A nanobody against a Streptomyces ATPase domain

A valine in a loop, followed by an aspartate, a histidine and another aspartate, was the landmark of this site. The loop lay beside a stretch of strands in our target, a histidine kinase/HSP90-like ATPase domain-containing protein from Streptomyces.

The target sequence was: MLLVVSELVTNVLRHAAHSPVTDVGITVATGQLVVSVADAEPRLPELTDDRMGAGLRMVAELAAGYDGDLSAEPAVDHDGKVVLVRFQIPS

The binder began as this nanobody: QVQLQESGGGLVQAGGSLRLSCAASGNFPDDDPMGWYRQAPGKEREFVAGIRDEYKRYADSVKGRFTISRDNAKNTVYLQMNSLKPEDTAVYYCAARSFTEFETYWGQGTQVTVSS

Modelled complex:
Amino acid sequence: MLLVVSELVTNVLRHAAHSPVTDVGITVATGQLVVSVADAEPRLPELTDDRMGAGLRMVAELAAGYDGDLSAEPAVDHDGKVVLVRFQIPS
Amino acid sequence: QVQLQESGGGLVQAGGSLRLSCAASGNFPDDDPMGWYRQAPGKEREFVAGIRDEYKRYADSVKGRFTISRDNAKNTVYLQMNSLKPEDTAVYYCAARSFTEFETYWGQGTQVTVSS
Repeated sequence: MLLVVSELVTNVLRHAAHSPVTDVGITVATGQLVVSVADAEPRLPELTDDRMGAGLRMVAELAAGYDGDLSAEPAVDHDGKVVLVRFQIPS
Repeated sequence: QVQLQESGGGLVQAGGSLRLSCAASGNFPDDDPMGWYRQAPGKEREFVAGIRDEYKRYADSVKGRFTISRDNAKNTVYLQMNSLKPEDTAVYYCAARSFTEFETYWGQGTQVTVSS
């Protein structure tokens, strides 16, 4: 349990974190692990299959293996973006 | 579920001031980040100002003219806009991120029109 969560978070940070990183969030709630990575680049990444970079593709595949997903959205409190990775975890 | 409602937009002459309000309804946690974006016709939506705890951030184009503030007791964020320019004409959107629901919420927008 703890080892699986640690491995998931590590893989997200390794492949989705982009410099400069301004914040990282890790939350477990309601059968879900959510990892978020915020940076100062407001341009959202392309998340379609044929335009996604290799690092984000690896994260998306990891999330899909846990019935999760990968998304990106504008940051709320600064000029940048947040990449969110959701994993469904057994209750 | 959180709903955001903006108010305070309108028509104002260049050099004038407006104060926008964004009230959160429902169960909105007090210290969640909130902010303002704007979108002018034919342009992409852009960041204007944001607040998290006591830290405030501003787009370069509005620094020194706009001030963001927050009233936690009312679950409301404000944008004081001074020295308005025609370039500030846009629909202004409030945004908030809930750490409890892991969601970002957007308001419907309020029109600000600055005439020369």

All structures and outcomes here were computed, so take them as plausible predictions that no experiment has checked. Residues are numbered sequentially along each chain, without an antibody scheme.

That valine was the target's Val76, and the binder's Pro33, Ala95 and Arg97 rested against it. From the nanobody framework, Tyr37 and Trp106 met the target's Pro74, while Phe47 lay along its Asp77, His78 and Asp79. The binder's Arg52 and Arg97 formed salt bridges with the target's Asp23 and Glu73, respectively. Every mutation was in the binder, and each mutant was made from, and compared with, the best design so far, which we will call the baseline.

The first mutant combined G35Y, I51F and A95L, and was predicted to bind far more weakly. The binder's Gly35 and Ile51 had only grazed the target loop, and Ala95 had sat against its Val76. With all three enlarged, no reliable arrangement of the complex emerged. Crowding was a plausible cause, though no single mutation could be blamed.

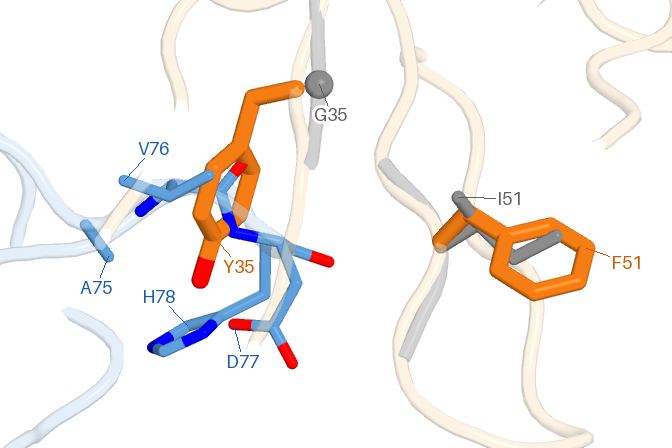
G35Y and I51F are laid onto the baseline pose near Val76 and Asp77, with old side chains gray, new ones orange and target residues blue. Throughout, dashed lines are the polar contacts of just the one model drawn; only those that persist from model to model count as bonds in the text.

A96V left predicted binding about the same. This CDR3 position only brushed the target's Val76, whether as alanine or valine, so the extra carbons seemed to find nothing to hold. The baseline kept its alanine.

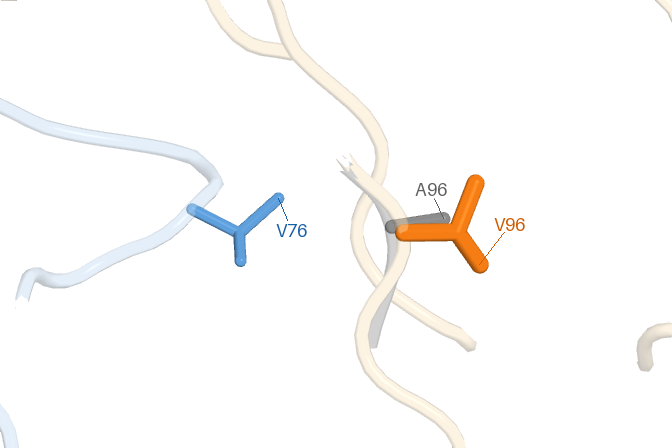
A96V is shown beside the target's Val76.

With G35F, R52M and A96P, predicted binding became far weaker, and the nanobody could not be placed with confidence. Methionine lacked the charge that had paired Arg52, in CDR2, with the target's Asp23. A ring replacing Gly35, or a proline constraining the backbone, might also have disturbed the binder's fold.

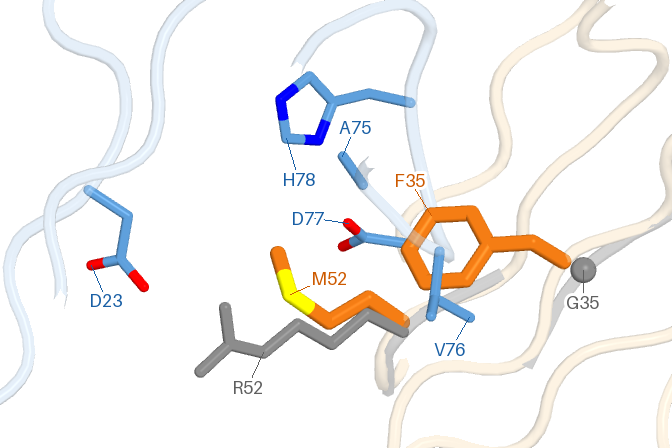
G35F and R52M are overlaid on the baseline pose, near the target's Asp23, Val76 and Asp77.

F102Y made no appreciable difference to predicted binding and was not kept. Either ring in CDR3 lay against the target's Thr27 and Val34, with a backbone hydrogen bond to its Arg86. The added hydroxyl apparently found no partner.

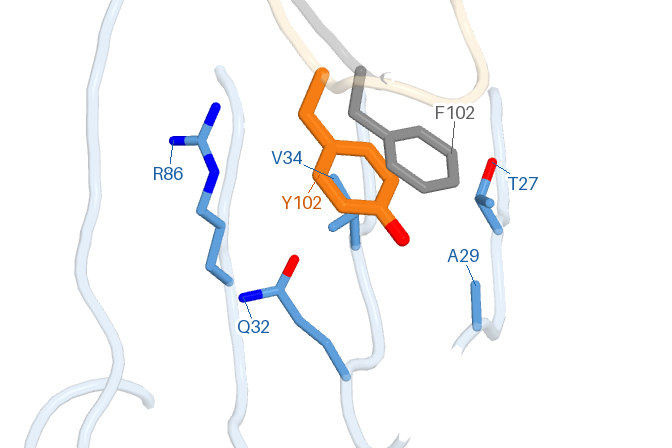
F102Y is shown with the target's Thr27, Val34 and Arg86.

Next came G50V, A96G and R97G, a mutant predicted to bind much more weakly. Its position on the target was uncertain. Glycine could supply neither Arg97's salt bridge to the target's Glu73 nor its packing against Val76, and consecutive glycines may have loosened CDR3. The binder's Val50 also added bulk close to the target loop.

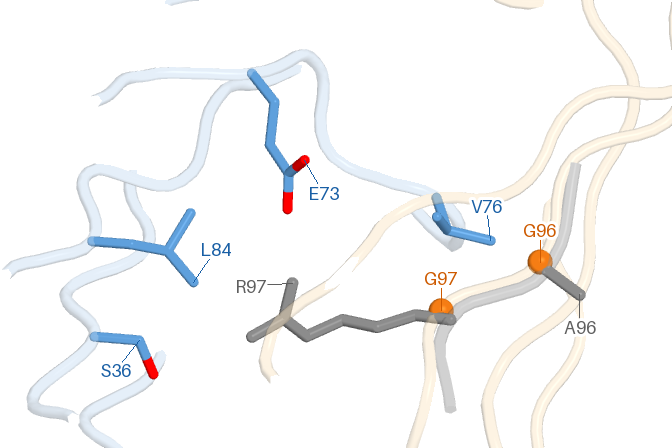
R97G and A96G are overlaid on the baseline pose, with the target's Glu73 and Val76.

The mutant carrying R57K, E103S and T104K was predicted to bind far more weakly too. Before, Arg57 in CDR2 had leaned on the target's His78, while in CDR3 Glu103 had skimmed the target's Arg86 and Thr104 had hydrogen-bonded to its Glu73. A lysine near that glutamate might sound attractive, but the modelled complex was too uncertain to show what any of the new side chains did. The starting design remained the baseline.

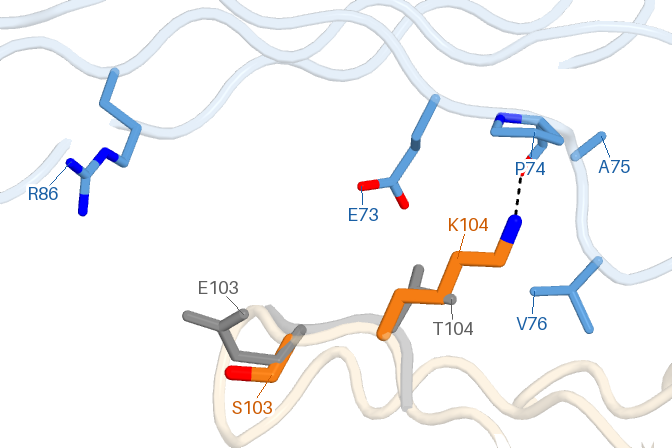
T104K and E103S are shown near the target's Glu73, Pro74 and Arg86.

T104I, on its own, was predicted to bind more tightly and became the baseline. It traded threonine's hydrogen bond for packing against the target's Glu73, Pro74 and Val76. Proline and valine offered a nonpolar surface, which probably suited isoleucine better than a small polar side chain. The binder's Tyr37 also settled against Val76, moving its hydrogen bond from the target backbone at Ala75 to that at Val76, and the binder's Arg52 gained a salt bridge to the target's Asp77.

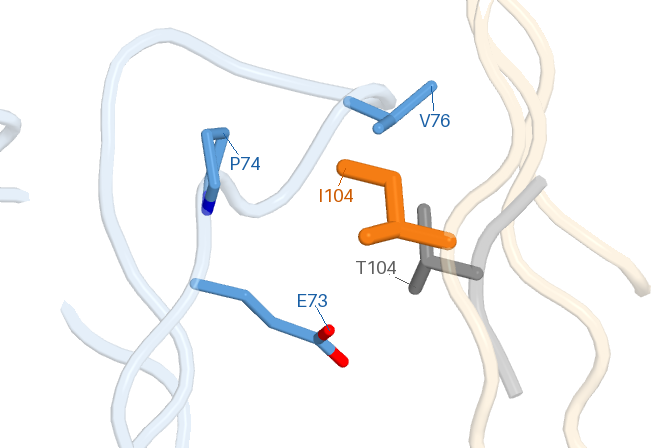
T104I is shown with the target's Glu73, Pro74 and Val76.

P33R, F99G and T100V together gave tighter predicted binding, and all three were carried forward. In CDR1, Pro33 had rested on the target's Val76 and Asp77; arginine kept the Asp77 contact and reached Asp23 with a salt bridge. In CDR3, two positions that had lacked a lasting contact now just reached the target's Thr27. Elsewhere, the binder's Arg97 gained a hydrogen bond to the backbone of the target's Pro74, and the binder's Glu101 made a backbone hydrogen bond to the target's Arg86, although Arg52 lost its bridge to Asp77 and Arg97 lost some packing. Another positive charge plausibly suited this acidic patch, but a reshaped CDR3 could have mattered as much.

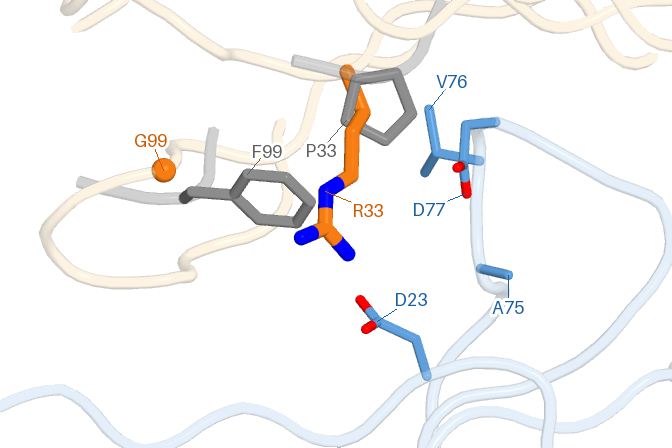
P33R and F99G are shown with the target's Asp23, Val76 and Asp77.

F102L was predicted to bind about as tightly as this baseline, which stayed in place. Phenylalanine had covered the target's Ser36 and Leu84, whereas leucine covered Val34 and Leu84 and kept the backbone bond to Arg86. The binder's Arg33 lost its bridge to the target's Asp23. These strands seemed to accept a hydrophobic side chain with or without a ring.

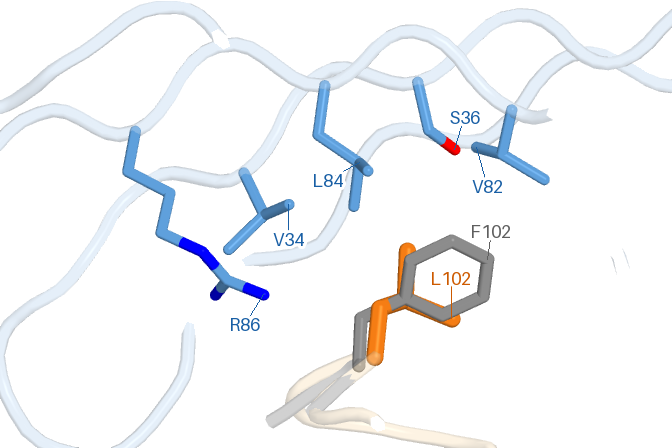
F102L is shown with the target's Val34, Ser36, Leu84 and Arg86.

V100H weakened predicted binding and was set aside. Valine had lightly touched the target's Thr27 and Ala29, and histidine only Thr27. The clearer change was next door, where the binder's Glu101 lost its backbone hydrogen bond and Glu103 its salt bridge, both to the target's Arg86. The larger, more polar ring may have shifted this stretch of CDR3.

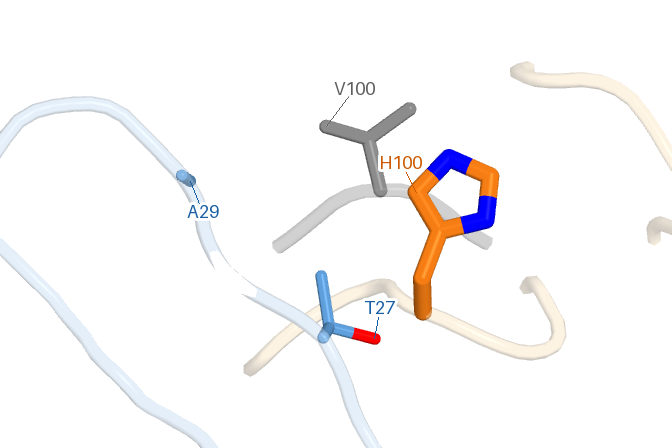
V100H is shown beside the target's Thr27 and Ala29.

For R33F, G50A and R57V, the prediction was much weaker binding, with no dependable placement of the nanobody. Phenylalanine could not replace Arg33's salt bridge to the target's Asp23, and valine had less reach than the arginine that had met the target's His78. Alanine added a methyl where Gly50 had lain close to the target loop. Any of these could have contributed.

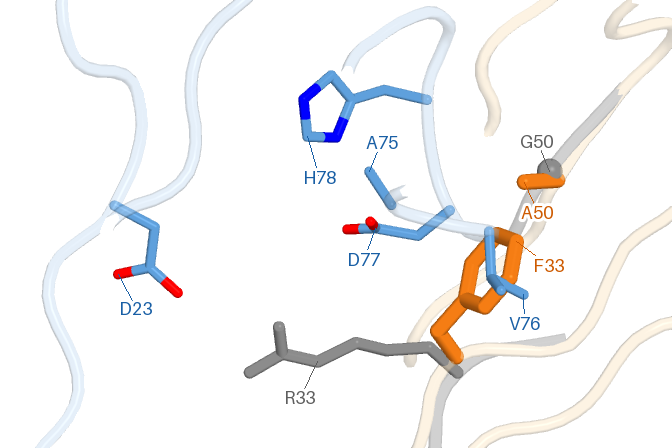
R33F and G50A are overlaid on the baseline pose, near the target's Asp23, Val76 and Asp77.

With E101L, predicted binding was essentially unchanged, and the baseline stood. The backbone hydrogen bond to the target's Arg86 survived, and leucine added packing against its Ala29 and Gln32. The binder's Glu103, however, lost its salt bridge to Arg86, so gain and loss may have cancelled.

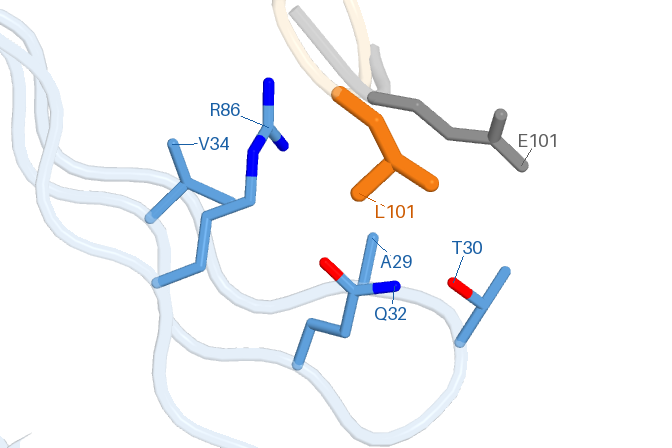
E101L is shown with the target's Ala29, Gln32 and Arg86.

A mutant with M34F, R52W and A95L was predicted to bind far more weakly. Phe34, like the methionine, hardly met the target, and Leu95 still lay against the target's Val76. Trp52 kept contact with the target's Asp77 but could not form the bridge to Asp23. The binder's Arg97 also lost its bridge to the target's Glu73, and Tyr37 slipped off Val76, although Arg33 gained a bridge to Asp77. The added bulk may have pushed the interface out of register.

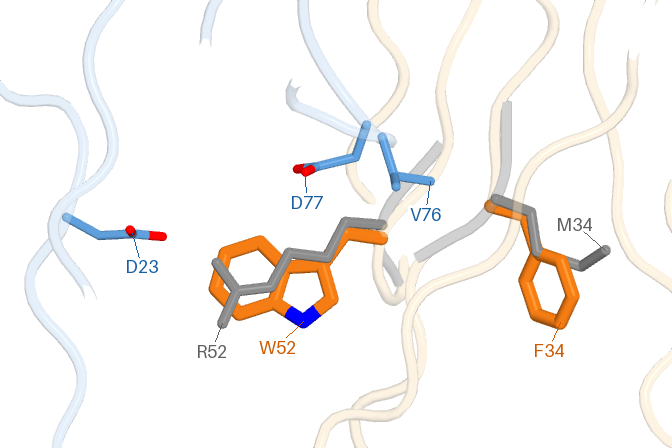
R52W and M34F are shown with the target's Asp23, Val76 and Asp77.

Then came Y55R, E101L and F102L, which together were predicted to bind more tightly and became the baseline. Leu101 added packing against the target's Ala29, Leu102 stayed on its Leu84 while leaving Ser36, and both kept their backbone bonds to its Arg86. The binder's Glu103 again lost its salt bridge. Position 55, in CDR2, made no lasting target contact as tyrosine or arginine. Each leucine alone had been neutral, so the gain might have come from pairing them, or from a more positive binder facing an acidic site. The contacts did not settle the question.

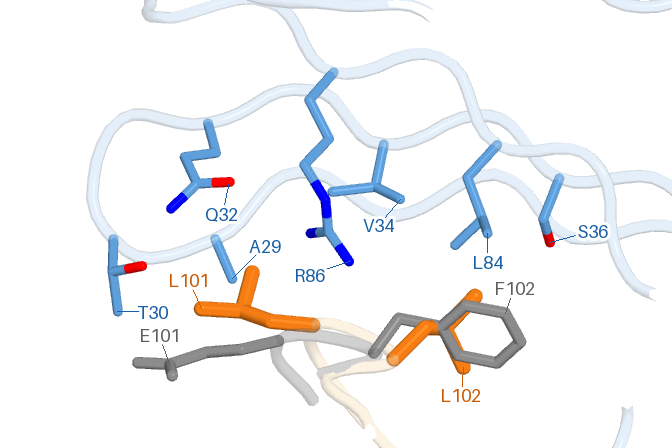
F102L and E101L are shown with the target's Ala29, Leu84 and Arg86.

Predicted binding was weaker with R97E, V100T and L102F, and none was kept. Glutamate at 97 still touched the target's Val76, but it put a negative charge beside Glu73, where arginine had made a salt bridge. Thr100 kept valine's backbone bond to the target's Thr27. Phe102 spread over the target's Ser36, Val82 and Leu84 but lacked the backbone bond to Arg86, and the binder's Tyr37 lost its hold on Val76. Charge repulsion was a likely contributor, though it was not tested alone.

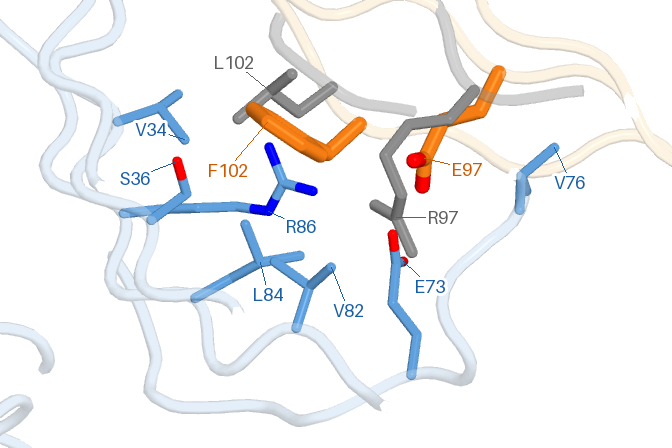
L102F and R97E are shown with the target's Glu73, Val76, Leu84 and Arg86.

R57P left predicted binding about where it was, and the baseline kept its arginine. Proline rested against the target's His78 just as arginine had, which suggested that this contact did not need a positive charge.

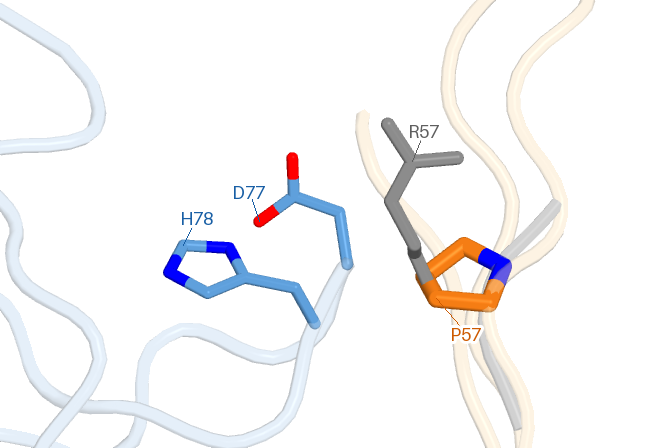
R57P is shown beside the target's Asp77 and His78.

The combination of G50E, I51V and R97P was predicted to bind much more weakly, and yielded no trustworthy complex. Proline could not reproduce Arg97's bonds to the target's Glu73 and Pro74. In CDR2, Gly50 and Ile51 had only grazed the target loop, and a glutamate at 50 would have brought bulk and like charge near its Asp77. The individual effects could not be separated.

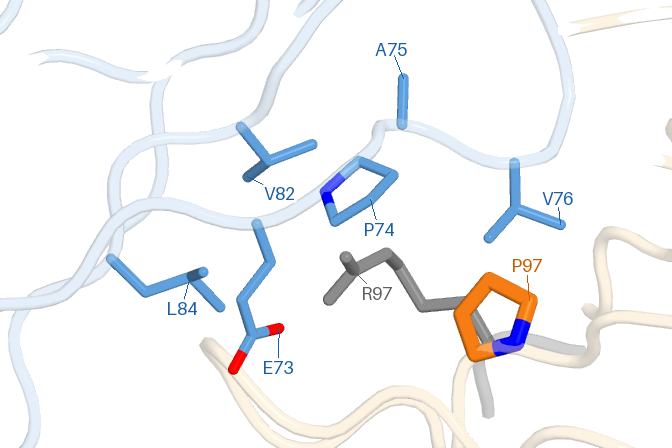
R97P is overlaid on the baseline pose, with the target's Glu73, Pro74, Val76 and Val82.

The best design overall therefore carried P33R, Y55R, F99G, T100V, E101L, F102L and T104I, and was predicted to bind far more tightly than the starting nanobody.

Its sequence was: QVQLQESGGGLVQAGGSLRLSCAASGNFPDDDRMGWYRQAPGKEREFVAGIRDERKRYADSVKGRFTISRDNAKNTVYLQMNSLKPEDTAVYYCAARSGVLLEIYWGQGTQVTVSS

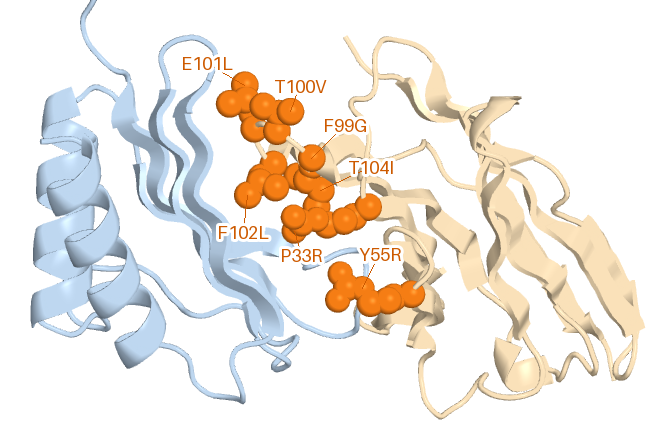
The whole final complex is shown with the target pale blue, the binder pale orange and the side chains that differ from the start as orange spheres.

So what did this target want from a binder? The predictions favored a nonpolar cover for its Pro74 and Val76, supplied by the binder's Tyr37, Ala95, Ile104 and Trp106, with Phe47 along the rest of the loop. Isoleucine at 104 was the one gain traced to a single mutation. Around that cover, they favored arginines at binder positions 33 and 52 facing the target's Asp23, and at 97 facing its Glu73. Along the strands, they favored backbone hydrogen bonds from binder positions 100 to 102 to the target's Thr27 and Arg86, with hydrophobic side chains against its Ala29 and Leu84. Binder position 102 accepted phenylalanine, tyrosine or leucine, and 57 accepted proline.

The predictions argued against histidine at binder position 100, against giving up the arginines at 33, 52 and 97, and against enlarging the binder's Gly35, Gly50 or Ala95 beside the target loop. Apart from the histidine, those warnings came from mutants with several mutations at once, so they were firmer for the combinations than for any one position.